Interviewer: How does a nanobody grip a helical surface where greasy side chains lie among charged and polar ones? That is the problem at this site on acylphosphatase from Erysipelothrix sp.

The target sequence is: MKKLRIYVSGRVQGVGFRYTTYNLAHEIGNLGGLVRNLSDGRVYIEVTGHDIHVTKFLNALETSHSVVAQVDNIEVIEDPDIIVTDKFRIEGY

The starting nanobody is: QVQLVESGGGLVQAGGSLRLSCAASGSTISNRWMGWYRQAPGKQRELVAAITGAGVTGYADSVKGRFTLSRDNAKNTVYLQMNSLKPEDTAVYYCNVGYKSSYWGQGTQVTVSS

Co-folded model of the target and the binder:
């Protein structure tokens, strides 16, 4: 079981990035967590799940780009205190 | 374009160990997702170990605690150390760069006898 806090910097707010993140989580399946915008312009993600599913999700984020969205940096922090959930949701939708 | 060559497979008794190698050429693998997969006869290929570009490692439940993925950037090579091998680990093992590569090499056969 992996439990990660992820902070994404770049042109990632107001460009559909939270929706893209939500879709990636559901395409991979068996992931819990959330995605939200932060007041400092970053996107915040919590993700929980089995190792293989979480590594696939993180890879998809690391390679996620579009015409309007651009990921400049991803900070990943393991946090055992994250509450495991069975759904991945968008906050502030 | 990255070329990947798997090696290190063989016949081993249950409880034994093998170290697989995946040598890359044509591009560096140091900040890229790398995966070890296996395919047993009549089964679909499954991901058993992975490392992300950010360096996060993960293992399938069936191998966690027994298999260890490592990366040697100087040799542009990833390894899979397989300990406490079981007959159910018998398969052809493949490495791949990137999550959805369509190309698969010949792999390396691992056979675990009881």
């Amino acid at each position: 079981m992996k439990k990660l806090r992820i902070y994404v910097s770049g042109r990632v707010q107001g460009v559909g990035f939270r929706y893209t993140t939500y879709n990636l989580a559901h395409e991979i399946g068996n992931l819990g967590g959330l995605v939200r915008n932060l007041s400092d312009g970053r996107v915040y993600i919590e993700v929980t799940g089995h190792d293989i599913h979480v590594t696939k999700f993180l890879n998809a984020l690391e390679t996620s780009h579009s015409v309007v969205a651009q990921v400049d940096n991803i900070e990943v922090i393991e946090d055992p205190d994250i509450i495991v959930t069975d759904k991945f949701r968008i906050e502030g939708y | 374009q990255v070329q990947l060559v798997e090696s290190g497979g063989g016949l081993v008794q249950a409880g034994g160990s093998l170290r697989l190698s995946c040598a890359a050429s044509g591009s560096t693998i140091s900040n890229r997702w790398m995966g070890w997969y296996r395919q047993a006869p009549g089964k679909q290929r499954e991901l058993v170990a992975a490392i992300t570009g950010a360096g996060v490692t993960g293992y399938a439940d069936s191998v966690k605690g027994r298999f260890t993925l490592s990366r040697d950037n100087a040799k542009n090579t990833v390894y899979l150390q397989m300990n406490s091998l079981k007959p159910e680990d018998t398969a052809v093992y493949y490495c791949n760069v990137g999550y959805k590569s369509s190309y698969w090499g010949q792999g390396t056969q691992v056979t675990v006898s009881s």

Designer: It has to cover the nonpolar patches while giving buried polar groups partners. All structures here are computed, and every verdict on binding is a prediction rather than a measurement. Numbering runs sequentially along each chain, not by an antibody scheme.

Interviewer: What does the mutation W33→T in CDR1 do?

Designer: Predicted binding is far weaker. The tryptophan rests against target N59, and with threonine no reliable complex emerges. The small side chain probably cannot replace that broad ring.

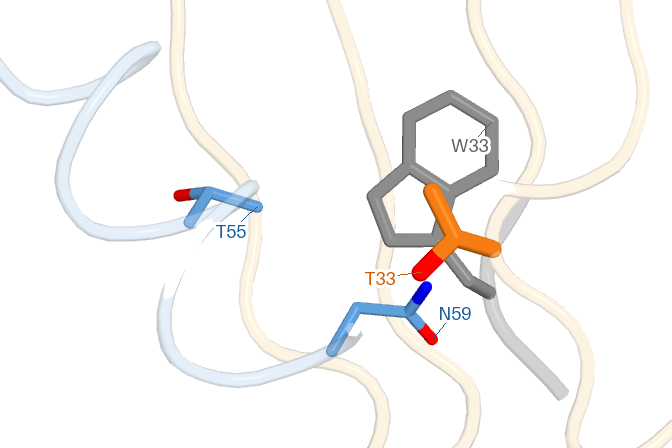
Binder W33→T near target T55 and N59, with the old side chain gray, the new orange and target residues blue. Here and below, any dashes link polar atoms that lie close in one sampled model; only those that persist from model to model count as bonds in the text.

Interviewer: And A50→P in CDR2?

Designer: Computed binding goes up. Alanine only grazes target T55, whereas proline meets both I52 and T55, its nonpolar ring plausibly filling spare room. This becomes the best design so far, on which candidates now build.

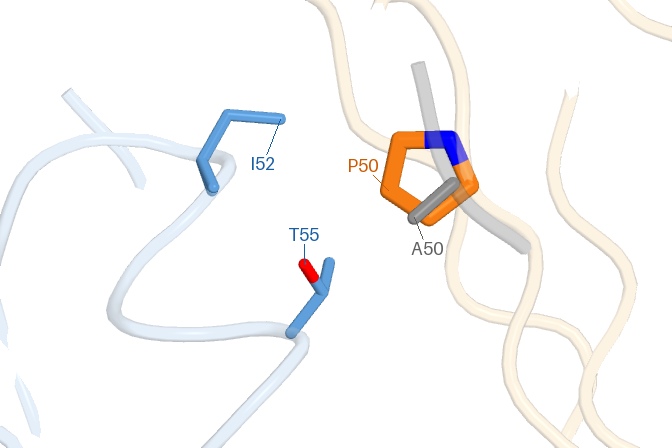
Binder A50→P beside target I52 and T55.

Interviewer: What about G53→A, in the same loop?

Designer: It is computed to be strongly unfavorable. The backbone hydrogen bond to target E62 survives, so the contacts don't explain it. Perhaps the loop needs a shape that glycine adopts more easily.

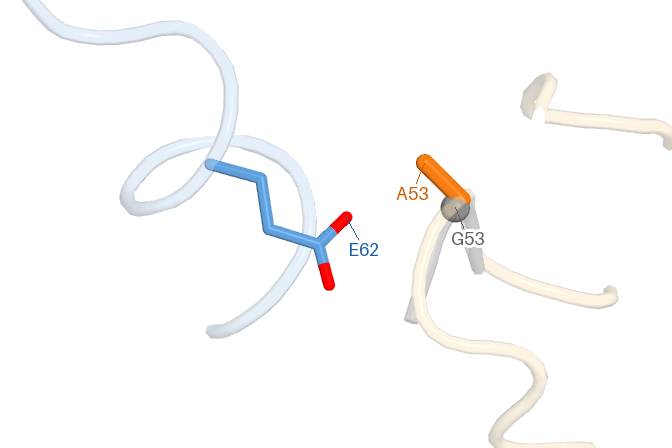
Binder G53→A beside target E62.

Interviewer: Suppose T52→V and Y59→L come together in CDR2?

Designer: Computed binding drops sharply. Binder T52 lies against target T55 and L58 and hydrogen-bonds to E62, while Y59's backbone bonds to target D51. The candidate has no dependable placement. Valine lacks threonine's hydroxyl, but either mutation could be responsible.

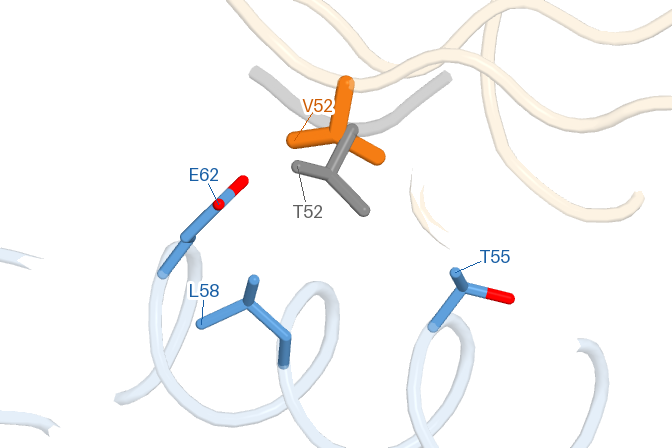
Binder T52→V, overlaid on the earlier pose, with target T55, L58 and E62.

Interviewer: How does W33→F fare?

Designer: Predicted binding is much weaker. In the best design so far, tryptophan spans target T55, K56 and N59; with phenylalanine, the docking is uncertain. An aromatic ring alone seems insufficient.

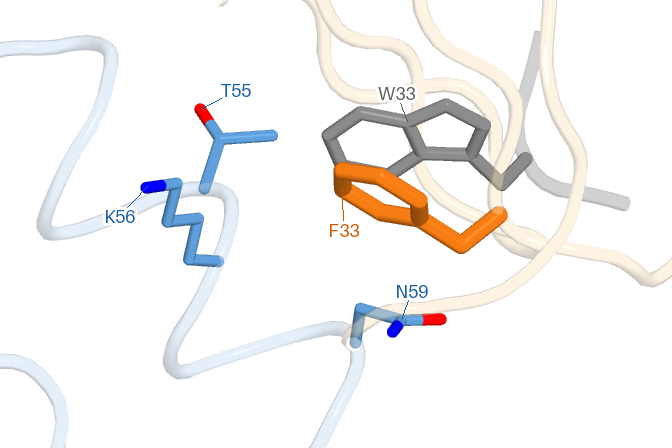
Binder W33→F near target T55, K56 and N59.

Interviewer: What happens with G58→V in CDR2?

Designer: The mutation is computed to be very unfavorable. Glycine just brushes target D51 and T55, and valine yields no trustworthy arrangement. A branched side chain may crowd this close approach.

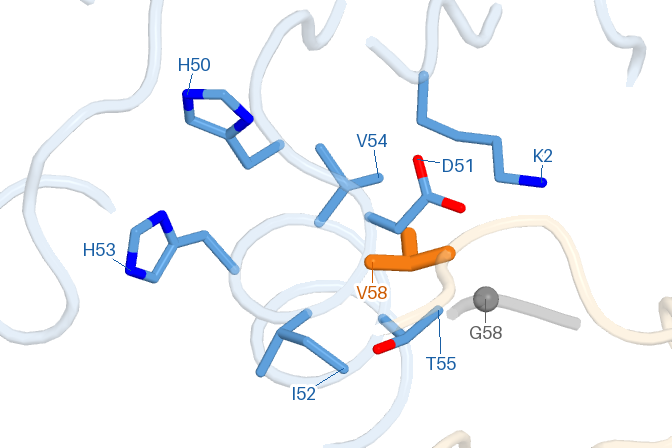
Binder G58→V, overlaid on the earlier pose, near target residues including D51 and T55.

Interviewer: And Y99→E in CDR3?

Designer: Predicted binding is stronger. Tyrosine leans on target K56 and N59, while glutamate hydrogen-bonds to N59. A carboxylate suits that amide, and the nearby lysine's positive charge may help. E99 joins P50 in the best design so far.

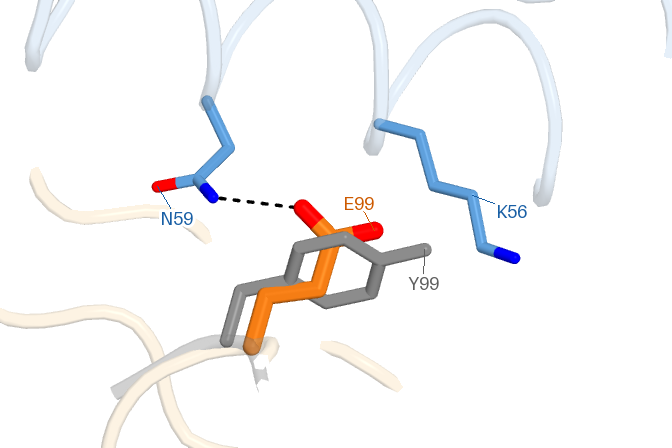
Binder Y99→E beside target K56 and N59.

Interviewer: What of A54→P with T57→D, both in CDR2?

Designer: Computed binding falls steeply. The original backbones hydrogen-bond to target E62 and K2 respectively, and the candidate finds no convincing fit. Proline has no backbone NH to offer E62, a plausible cause, though aspartate's role isn't separated.

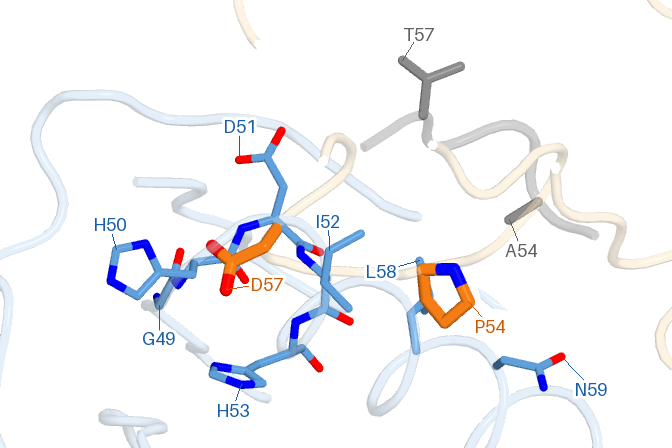
Binder A54→P and T57→D, overlaid on the earlier pose, near target residues including D51, I52 and L58.

Interviewer: How about Y59→V with E99→W?

Designer: Together they are computed to be highly unfavorable. Y59's backbone bond to target D51 and E99's bond to target N59 give way to an uncertain complex. Tryptophan lacks glutamate's accepting oxygens, but valine could equally be at fault.

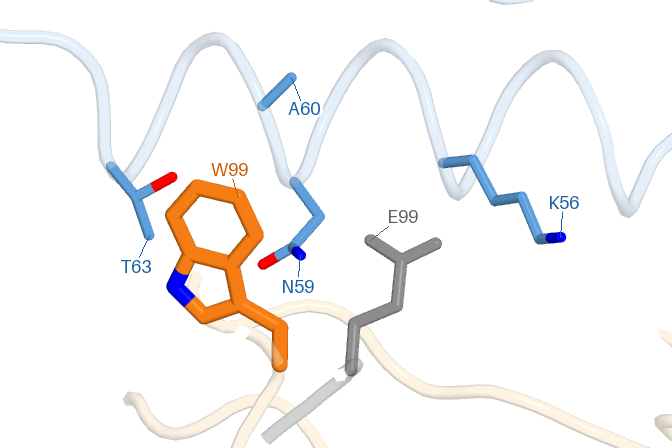
Binder E99→W, overlaid on the earlier pose, with target K56, N59, A60 and T63.

Interviewer: And W33→Y with A54→E?

Designer: Predicted binding weakens greatly. W33 covers target T55, K56 and N59, and A54's backbone bonds to target E62; the candidate has no reliable placement. Tyrosine may cover too little, or glutamate may repel E62, and the pairing cannot distinguish them.

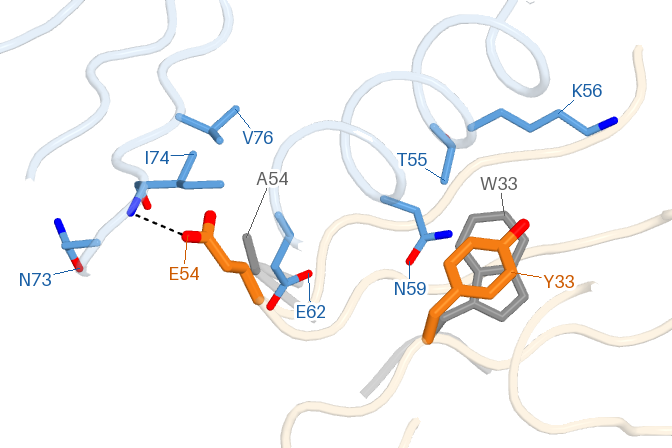
Binder W33→Y and A54→E near target residues including T55, K56, N59 and E62.

Interviewer: What do A54→V and T57→V do together?

Designer: Computed binding rises. Both positions keep their backbone hydrogen bonds, to target E62 and K2 respectively, and binder V54 now also nestles against L58 and E62. That added nonpolar contact is a reasonable explanation, although neither mutation appears alone. Both carry into the best design so far.

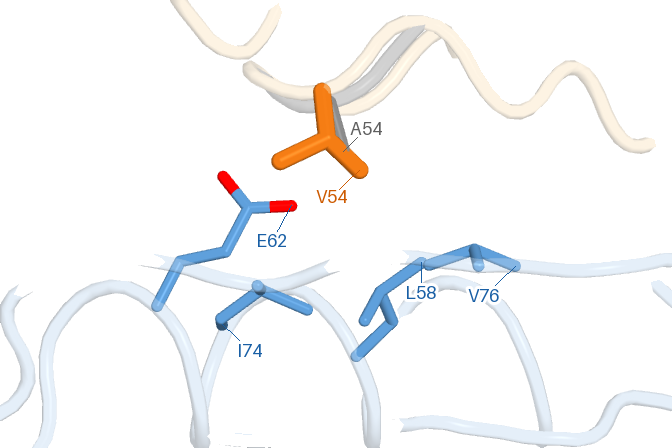
Binder A54→V with target L58, E62, I74 and V76.

Interviewer: What about G53→T with G58→F?

Designer: Predicted binding is far weaker. G53's backbone bonds to target E62, and G58 skims target K2, D51 and T55. With both replaced, the docking is unresolved. Each position has already fared badly with a side chain added, so both may contribute.

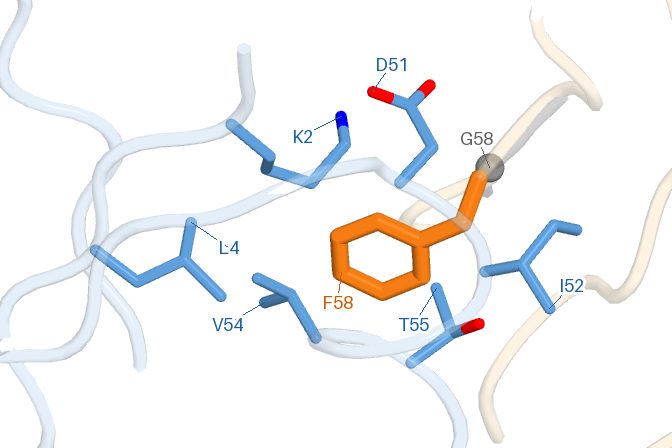
Binder G58→F, overlaid on the earlier pose, near target residues including K2, D51 and T55.

Interviewer: And W33→S?

Designer: Computed binding goes down a long way. Serine hydrogen-bonds to target N59, and binder T52 gains contact there too, but the ring's coverage of target T55, K56 and N59 is gone. As with the other replacements, lost surface seems the likeliest cost.

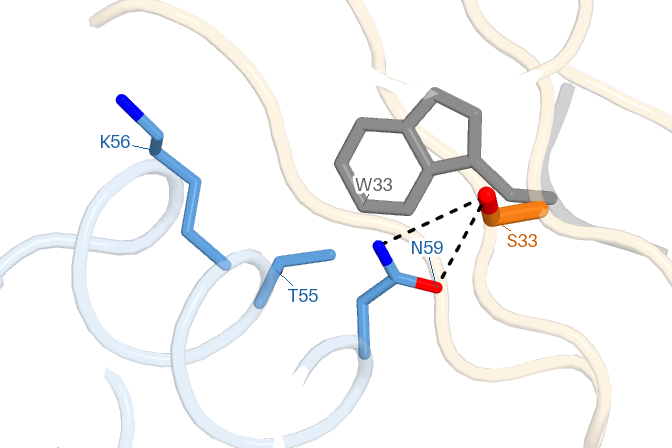
Binder W33→S near target T55, K56 and N59.

Interviewer: How does G58→T turn out?

Designer: It is computed to be strongly unfavorable. Where glycine makes only glancing contact, threonine presses against target D51, I52 and T55 and hydrogen-bonds to T55. However, binder L47 loses target I52, and binder P50 and T52 lose target T55. The side chain seems to wedge its neighbors away.

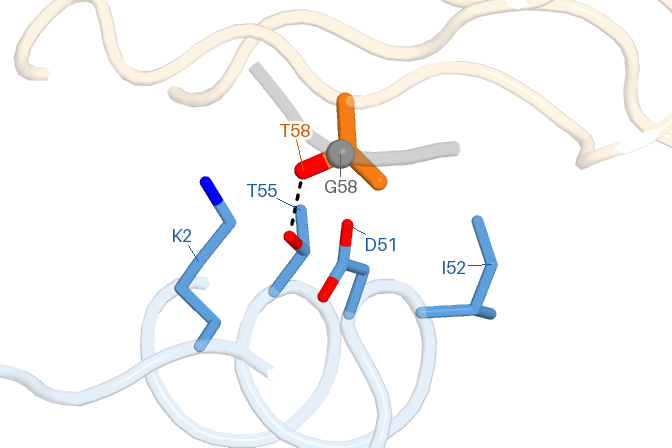
Binder G58→T with target K2, D51, I52 and T55.

Interviewer: What does V54→W do?

Designer: Predicted binding becomes much weaker. Tryptophan keeps the backbone bond and contact with target E62, but trades L58 for V71, N73 and I74. Binder T52 shifts from target T55 and L58 toward N59 and E62, and binder V56 loses target V76. The bulky ring apparently displaces the loop.

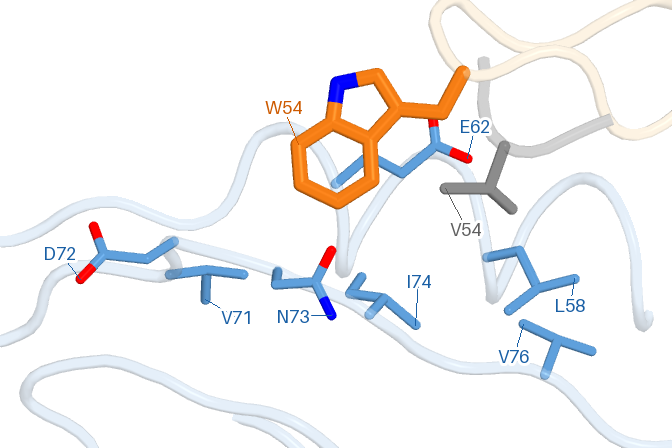
Binder V54→W near target residues including L58, E62, V71, N73 and I74.

Interviewer: And P50→D?

Designer: Computed binding plunges. Proline sits against target I52 and T55, while aspartate gives no credible complex. Burying a charge against isoleucine is probably costly, particularly near the target's acidic D51.

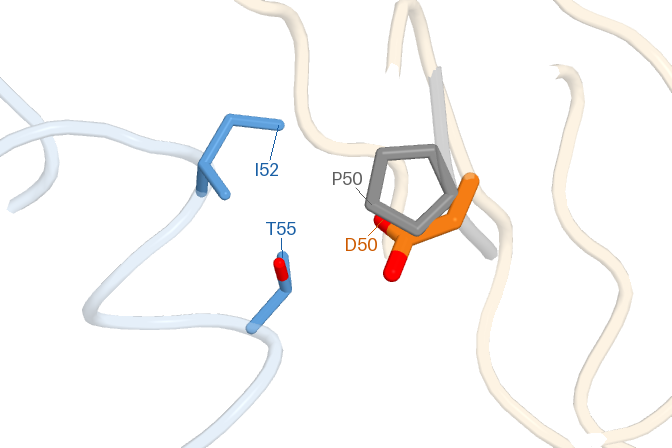
Binder P50→D, overlaid on the earlier pose, with target I52 and T55.

Interviewer: Which design comes out best overall?

Designer: The one carrying A50→P, A54→V, T57→V and Y99→E. Its predicted binding is far stronger than the starting nanobody's, and its interface is modelled with confidence.

Its sequence is: QVQLVESGGGLVQAGGSLRLSCAASGSTISNRWMGWYRQAPGKQRELVAPITGVGVVGYADSVKGRFTLSRDNAKNTVYLQMNSLKPEDTAVYYCNVGEKSSYWGQGTQVTVSS

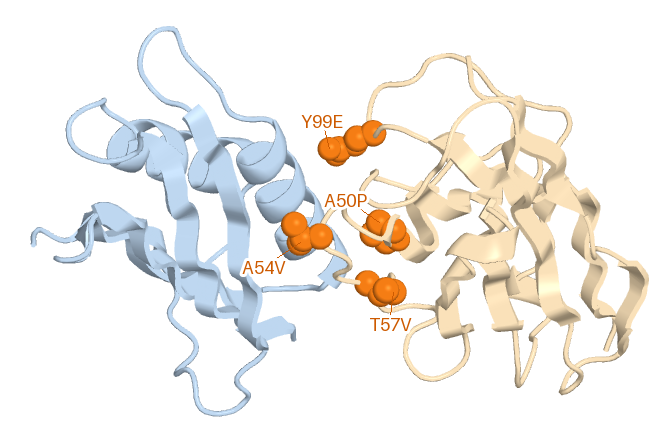
The whole final complex, with the target pale blue, the binder pale orange and side chains that differ from the start as orange spheres.

Interviewer: So what does this target want from a binder?

Designer: The predictions favor tryptophan at binder position 33, across target T55, K56 and N59, and glutamate at 99, bonding to N59. They favor modest nonpolar side chains elsewhere: L47 and P50 against target I52, and V54 and V56 against target L58.

CDR2 supplies much of the polar attachment. Binder T52 and the backbones of G53 and V54 bond to target E62, while the backbones of V57 and Y59 bond to target K2 and D51. In the framework, D61 bonds to target H50 and K64 forms a salt bridge with D51, though neither is varied here.

The predictions argue against shrinking W33, replacing glycine at 53 or 58, putting a negative charge at 50, or placing a bulky ring at 54. New contacts appear to pay only when the surrounding fit survives.